# Exploring nanobody swaps against a UPF0033 domain-containing protein

The target is a UPF0033 domain-containing protein from Alphaproteobacteria.

Target sequence: MTEKSVSLRGLKCPLPALKTRKLLAGLAAGDTLTIECTDPLAAIDIPNLLRETGDTLDSSAKDGGVLTFTIRKR

Starting nanobody sequence: EVQLVESGGRLVRTGGSLRLSCAASGFTISTFIMGWFRQAPGKEREVVAAINPSGDLTWHADSVKGRFTISRDNAKNTVYLQMNSLKPEDTAVYYCAALAHDRRSDEAYKYWGQGTQVTVSS

Co-folded model of the target and the binder:
């Protein structure tokens, strides 16, 4: 099981979702991806992406303007 | 051809209400995240509210939370912004945007309307 973390800070919607989709495409089932976003629209864009891909949102957090999502590849 | 047309902007007094509409043509909004942005003179464009394709997940900027409500009617290909308790600081050109990325390619889509002016007087 691979655990990967990527910063997507500074990217604006829809770029965080586009890059997340590409990162998830390179992962195997059961792998996790943690992403950091600063665009507030990631709060809509990332959950919306995951509904389309079927990957699981394990957790999300907001701290000081940074949104952090932990995603499990199906 | 793709077009987003905002309407409903006008002059209102502090404390007033407005409803903005954004009608899409040339594409269907049902698969798009829709957002409202605004730009005051001399400032950068900022996001005000957003709504997912199905309409069950919304986001509002802290500066408008409790006062503005985004909604969509996919059957009418239209998105709305209900603006209550308006303040002079809400004065801006309001823009509708449609945001998506193609599930089968690496392409991202961002379409903008022309904007509608909202002016809030004291």
């Amino acid at each position: 099981m691979t655990e990967k973390s990527v910063s997507l800070r500074g990217l604006k919607c829809p770029l965080p979702a586009l890059k997340t989709r590409k990162l998830l495409a390179g992962l195997a089932a059961g792998d996790t991806l943690t992403i950091e976003c600063t665009d507030p629209l990631a709060a809509i864009d990332i959950p919306n992406l995951l509904r389309e891909t079927g990957d699981t949102l394990d957790s999300s957090a907001k701290d000081g303007g940074v949104l952090t999502f932990t995603i499990r590849k199906r | 051809e793709v077009q987003l047309v905002e309407s409903g902007g006008r002059l209102v007094r502090t404390g007033g209400s407005l409803r903005l509409s954004c009608a899409a043509s040339g594409f269907t909004i049902s698969t798009f995240i829709m957002g409202w942005f605004r730009q005051a003179p001399g400032k950068e464009r900022e996001v005000v509210a957003a709504i997912n394709p199905s309409g069950d997940l919304t986001w509002h900027a802290d500066s408008v939370k409790g006062r503005f409500t985004i909604s969509r009617d996919n059957a009418k290909n239209t998105v709305y912004l209900q603006m209550n308790s308006l303040k002079p600081e809400d004065t801006a050109v309001y823009y509708c945007a449609a945001l998506a990325h193609d599930r089968r390619s690496d392409e991202a889509y961002k379409y903008w309307g022309q904007g509608t002016q909202v002016t809030v007087s004291s």

Every structure here is predicted, and every binding outcome is inferred from those structures rather than measured.

## p.Trp59Tyr

Does the p.Trp59Tyr variant hold on to the target more tightly than the starting nanobody?

Prediction: Seemingly not; its grip stays similar.

In the binder's CDR2 loop, Trp59 rests against target Pro40, Ala43 and Ile44. Tyrosine keeps Pro40 and Ile44 and trades Ala43 for Leu41, so either aromatic ring appears able to cover this nonpolar patch. The starting nanobody remains the parent, the best design so far, on which each variant is built.

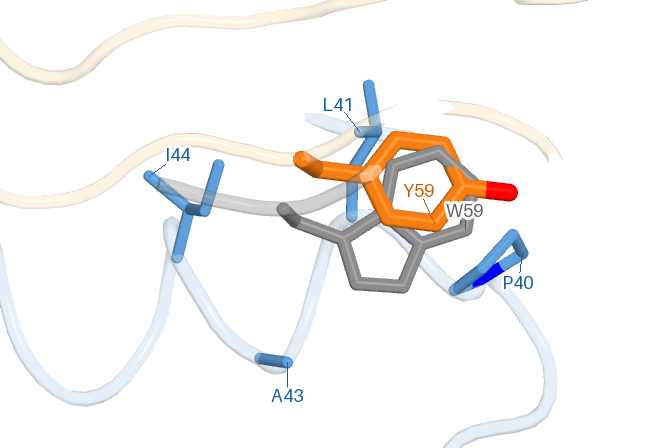
The p.Trp59Tyr swap, with the old side chain in gray, the new one in orange, and target Pro40, Leu41, Ala43 and Ile44 in blue. Here and below, any dashes link polar atoms that lie close in one sampled model; the text goes by what most predictions agree on, which may be fewer bonds.

## p.Pro53Tyr

Which word fits the p.Pro53Tyr variant's binding: stronger or weaker?

Prediction: Weaker.

Pro53 in CDR2 lies against target Asn48. With tyrosine there, the binder cannot be placed reliably, so its new contacts are unknown. The loop may miss proline's rigidity or lack room for a large ring. The parent stays.

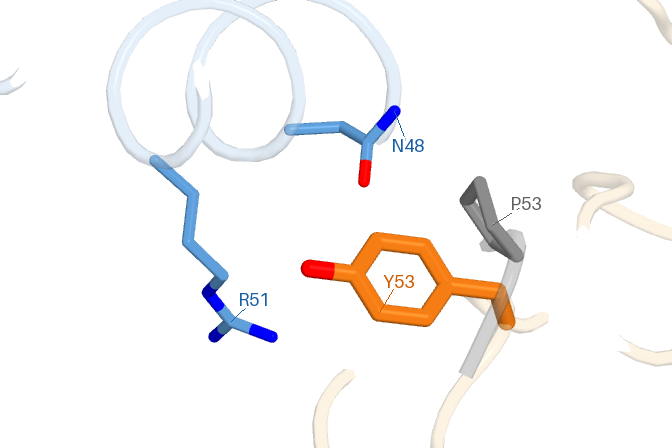
The p.Pro53Tyr swap beside target Asn48 and Arg51.

## p.Asn52Gly/p.Ala100Glu/p.His101Phe

Which direction does binding move with p.Asn52Gly/p.Ala100Glu/p.His101Phe?

Prediction: Sharply downward.

In the parent, CDR2's Asn52 grazes target Ile44, Asn48 and Arg51. In CDR3, Ala100 skims target Pro14, and His101 sits against target Ala17 and Leu18. The variant has no dependable binding position. Glycine could loosen its loop, glutamate puts a charge near a nonpolar residue, and phenylalanine lacks histidine's polar atoms, but the blame cannot be divided. None of the swaps is kept.

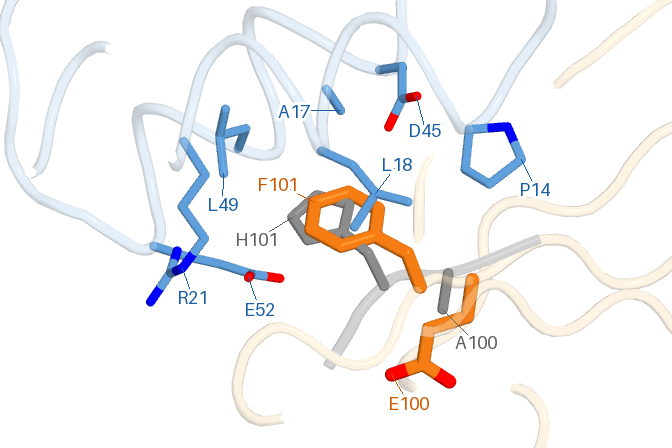
The p.His101Phe and p.Ala100Glu swaps among target residues including Pro14, Ala17, Leu18 and Arg21.

## p.His101Tyr

Relative to the parent, is the p.His101Tyr variant a tighter or a looser binder?

Prediction: Tighter.

The binder's His101 touches target Ala17 and Leu18, whereas tyrosine lies against Leu18 and Arg21, farther along the same helix. Binder Ala108 also picks up target Leu15. The larger ring plausibly makes a better partner for leucine and the long stem of arginine, while still offering a polar tip. This variant becomes the parent.

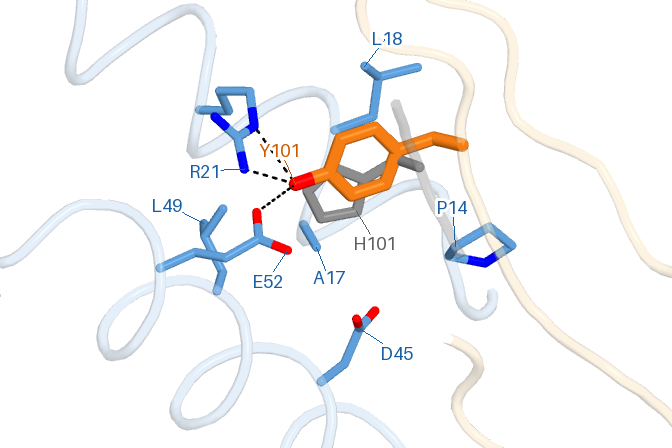
The p.His101Tyr swap among target residues including Ala17, Leu18 and Arg21.

## p.Asp56Ser/p.Thr58Ser/p.Lys110Asn

What is the net effect on binding when the parent receives p.Asp56Ser/p.Thr58Ser/p.Lys110Asn?

Prediction: A net loss.

CDR2's Asp56 forms a salt bridge with target Arg51, which neutral serine only brushes. CDR3's Lys110 hydrogen bonds to the backbone of target Cys13, while the shorter asparagine hardly reaches Cys13 and Pro14. Binder position 58 grazes target Ile44 either way. The lost polar links are the likely cost, though neither is tested alone. The parent is unchanged.

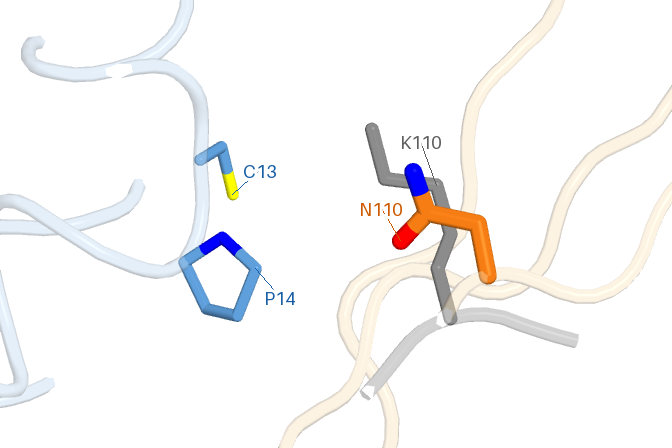
The p.Lys110Asn swap beside target Cys13 and Pro14.

## p.Ile33Leu/p.Arg103Leu/p.Lys110Arg

Is the p.Ile33Leu/p.Arg103Leu/p.Lys110Arg variant a weaker or stronger partner for the target?

Prediction: Stronger, it appears.

In CDR1, Leu33 meets target Ile44 and Asp45 just as isoleucine does. In CDR3, Leu103 keeps the contact with target Arg21 and adds Leu18, and it may relieve repulsion between two arginines. Binder Arg110 preserves the hydrogen bond to the target's Cys13 backbone and adds a salt bridge with Asp39.

CDR2's contacts shift too. Ala50 meets target Ile44, Asn52 hydrogen bonds to target Asn48 and Leu57 reaches target Arg51, while Pro53 no longer packs against that Asn48. No single swap can claim the gain, and all three pass into the new parent.

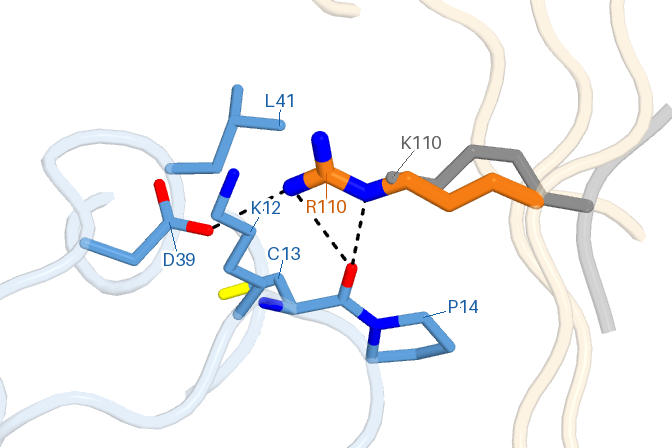
The p.Lys110Arg swap with target Lys12, Cys13, Pro14, Asp39 and Leu41.

## p.Asn52Ser

Does the p.Asn52Ser variant grip the target more tightly?

Prediction: Seemingly not; its hold is about the same.

Binder Asn52 both rests against and hydrogen bonds to target Asn48. Serine makes only glancing contact with target Ile44, Asn48 and Arg51. That hydrogen bond apparently adds little, perhaps because water can satisfy the same groups. The parent keeps Asn52.

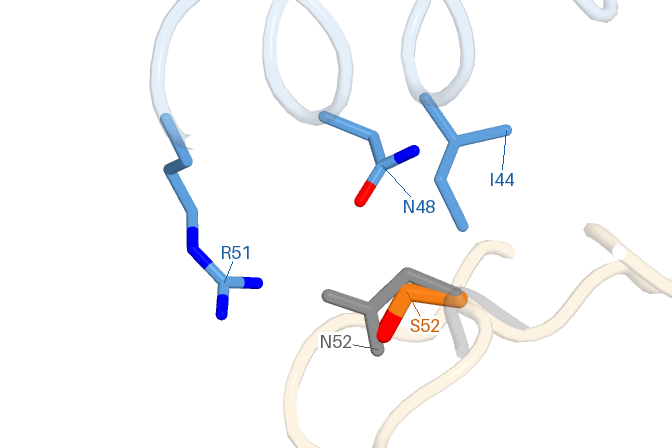
The p.Asn52Ser swap near target Ile44, Asn48 and Arg51.

## p.Ala50Thr

Stronger or weaker: which describes the p.Ala50Thr variant's binding?

Prediction: Much weaker.

The methyl group of binder Ala50 sits against target Ile44. With threonine, no trustworthy arrangement of the complex emerges. A reasonable inference is that this spot is too cramped for a branched side chain, or too nonpolar for a hydroxyl. Alanine stays.

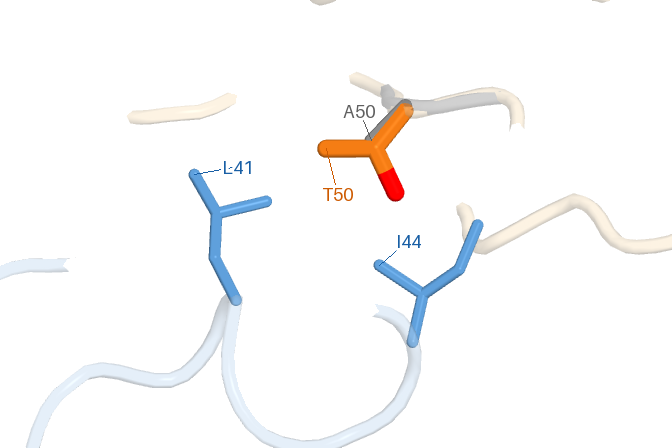
The p.Ala50Thr variant laid onto the parent's pose, with target Leu41 and Ile44.

## p.Arg110Tyr

Which way does binding move with p.Arg110Tyr?

Prediction: Far downward.

Binder Arg110 links to the target's Cys13 backbone and Asp39 side chain, whereas tyrosine finds no lasting contact. In CDR2, Asn52 also lets go of target Asn48, and Leu57 of target Arg51. A rigid, neutral ring seems unable to replace arginine's flexible reach and charged tip, and the swap is dropped.

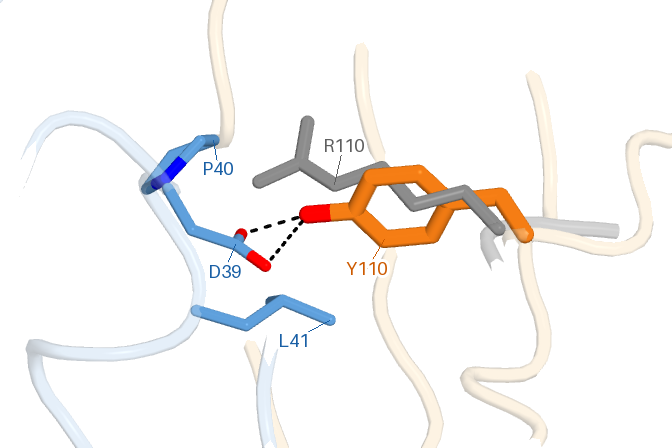
The p.Arg110Tyr swap, with the parent laid onto the new pose, near target Asp39, Pro40 and Leu41.

## p.Leu99Asp/p.Asp106Asn/p.Glu107Ser

Compared with the parent, is the p.Leu99Asp/p.Asp106Asn/p.Glu107Ser variant a tighter or a looser binder?

Prediction: Much looser.

All three swaps fall in CDR3. Leu99 touches target Cys13 and Pro14, but aspartate keeps only Cys13. Asp106 has a salt bridge with target Lys22, which asparagine gives up for a faint touch on Leu18. Position 107 loses its own marginal contact with target Leu18.

Elsewhere, binder Leu57 leaves target Arg51, and binder Tyr101 loses target Ala17 and a hydrogen bond to Arg21. A charge on a nonpolar patch and a broken salt bridge are both plausible causes. The parent stands.

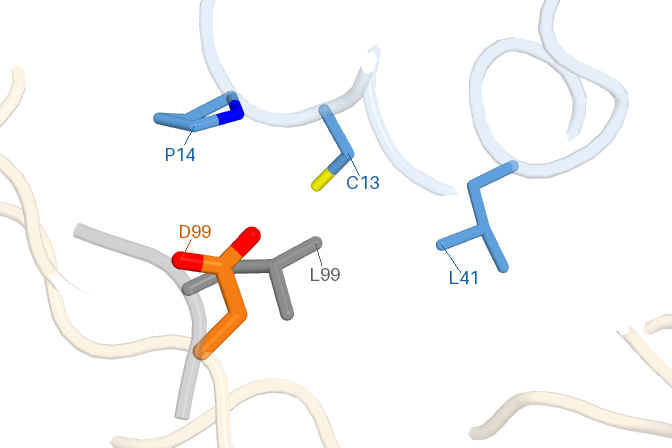
The p.Leu99Asp swap beside target Cys13, Pro14 and Leu41.

## p.Asp56Asn/p.Tyr101Leu/p.Arg110Lys

What is the net effect of p.Asp56Asn/p.Tyr101Leu/p.Arg110Lys on binding?

Prediction: A large net loss.

The parent's Asp56 pairs with target Arg51, and its Arg110 with target Cys13 and Asp39. Its Tyr101 spreads over target Pro14, Ala17, Leu18 and Arg21, hydrogen bonding to the last. The variant's placement is too uncertain to read contacts from. It gives up a negative charge, an aromatic ring and arginine's broad tip at once, and any of these could matter. The swaps are discarded.

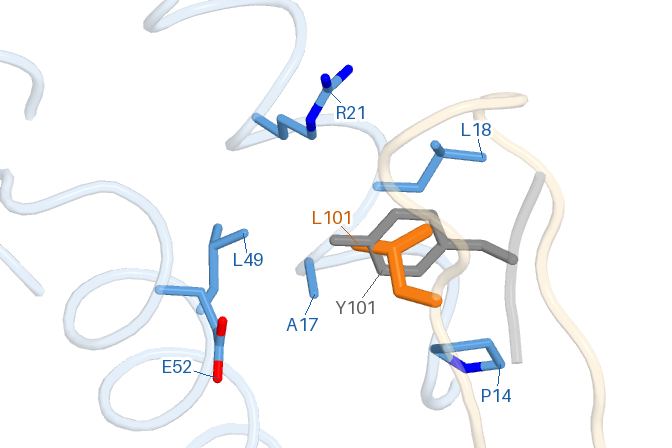
The p.Tyr101Leu swap among target residues including Pro14, Ala17, Leu18 and Arg21.

## p.Ala100Ser

Does p.Ala100Ser make the nanobody a weaker or stronger partner?

Prediction: Stronger, it appears.

Binder residue 100 only skims target Pro14, before and after. Binder Leu103 trades target Leu18 for Lys22, and binder Arg110 settles against target Pro14 while losing its salt bridge with Asp39. These contacts do not clearly explain the gain, though serine may subtly reshape CDR3. Ser100 joins the parent.

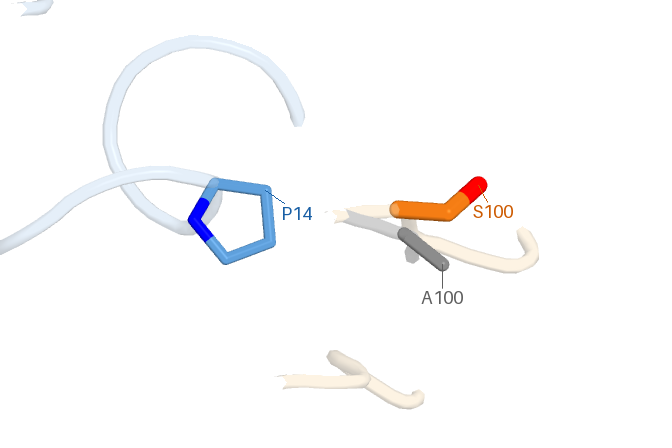
The p.Ala100Ser swap beside target Pro14.

## p.Arg110Trp

Does the p.Arg110Trp variant hold the target more tightly?

Prediction: Seemingly not; its grip loosens greatly.

Like arginine, tryptophan hydrogen bonds to the target's Cys13 backbone, but it leans on Cys13 and Leu41 instead of Pro14. Binder Leu103 regains target Leu18, yet binder Leu33, Val47 and Ala50 lose target Asp45, Pro40 and Ile44, respectively. The bulky ring may fit only by unsettling the rest of the interface. The parent keeps arginine.

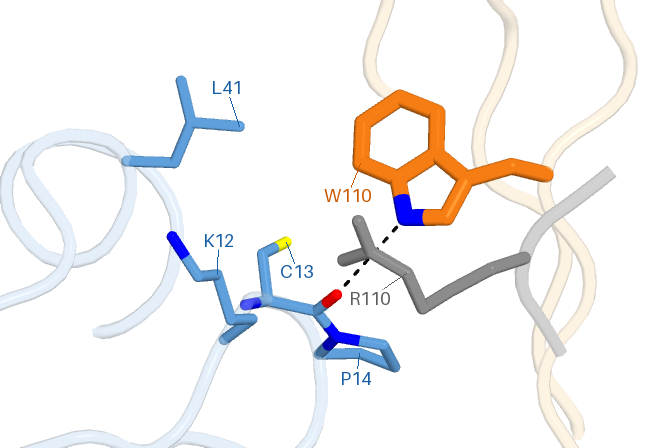
The p.Arg110Trp swap with target Lys12, Cys13, Pro14 and Leu41.

## p.Leu33Gly

Which word suits the p.Leu33Gly variant's binding: stronger or weaker?

Prediction: Far weaker.

CDR1's Leu33 covers target Ile44 and Asp45, and the glycine variant cannot be positioned with any certainty. Removing the side chain probably leaves a gap against the target helix and may make the binder's backbone floppier. Leucine is retained.

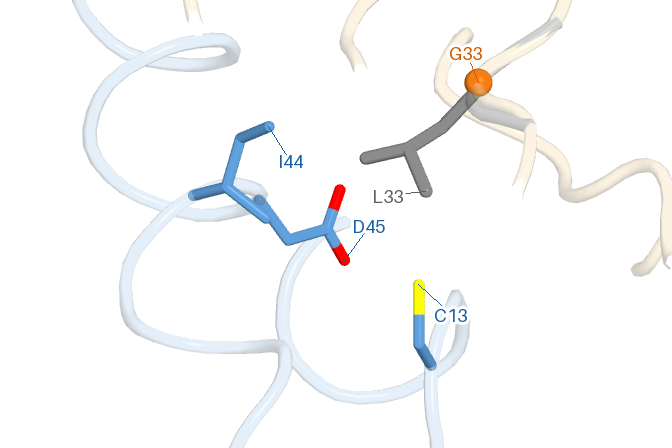
The p.Leu33Gly variant laid onto the parent's pose, with target Cys13, Ile44 and Asp45.

## p.Arg110Gln

In which direction does p.Arg110Gln take binding?

Prediction: Steeply downward.

Glutamine keeps the hydrogen bond to the target's Cys13 backbone but loses arginine's contact with Pro14. As with tryptophan, that bond alone seems insufficient. Arginine's combination of length, flat tip and positive charge may be what suits this site. The parent carries on unchanged.

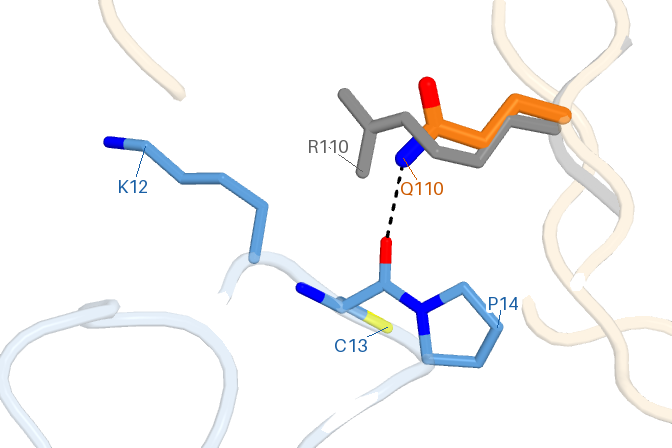
The p.Arg110Gln swap beside target Lys12, Cys13 and Pro14.

## p.Leu99Phe

Relative to the parent, does the p.Leu99Phe variant bind more tightly or more loosely?

Prediction: More tightly.

In this parent, Leu99 rests only on target Cys13, while phenylalanine spans Cys13, Pro14 and Leu41. Binder Leu57 also gains target Pro47, and binder Arg110 adds a hydrogen bond to the backbone of target Lys12. The ring probably fills a nonpolar space between the target's loop and helix, which would also fit the poor showing of the variant containing Asp99. Phe99 is kept.

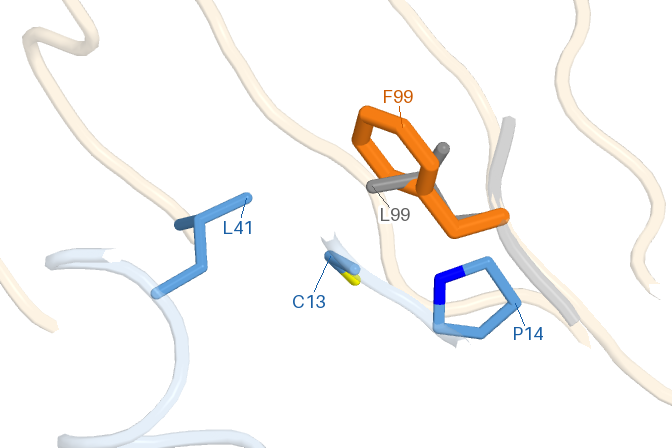
The p.Leu99Phe swap beside target Cys13, Pro14 and Leu41.

## p.Ile33Leu/p.Leu99Phe/p.Ala100Ser/p.His101Tyr/p.Arg103Leu/p.Lys110Arg

The best design overall carries these six swaps. It is predicted to bind far better than the starting nanobody, with a confidently modelled interface.

Final sequence: EVQLVESGGRLVRTGGSLRLSCAASGFTISTFLMGWFRQAPGKEREVVAAINPSGDLTWHADSVKGRFTISRDNAKNTVYLQMNSLKPEDTAVYYCAAFSYDLRSDEAYRYWGQGTQVTVSS

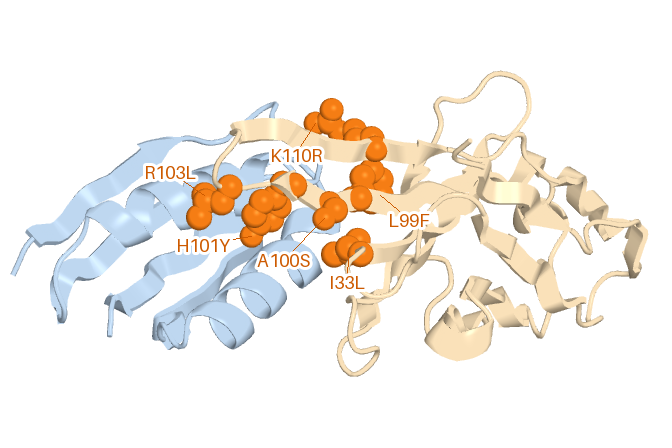
The whole final complex, with the target in pale blue, the binder in pale orange and the side chains that differ from the start as orange spheres.

## What this target wants from a binder

The predictions favor close nonpolar packing on the target helix around Ile44. Binder Leu33, Ala50, Leu57 and Trp59 supply it, with framework Val47 on target Pro40 and Leu41. Position 33 appears to need a hydrophobic side chain and position 50 a small one, while 59 accepts tryptophan or tyrosine.

In CDR3, they favor phenylalanine at 99, between target Cys13, Pro14 and Leu41, and tyrosine at 101, along the helix bearing Leu18 and Arg21. Serine is preferred to alanine at 100, for unclear reasons. At 110, arginine against the target's Lys12 to Pro14 loop far outperforms tyrosine, tryptophan and glutamine.

Binder Asp56 and Asp106, paired with target Arg51 and Lys22, look worth keeping, as does binder Leu103, although each is tested only in combination. The hydrogen bond from binder Asn52 seems dispensable.

On the binder, the predictions argue against glycine at 33, threonine at 50, tyrosine at 53 and neutral replacements for Arg110. More tentatively, they also disfavor a negative charge at 99 or 100.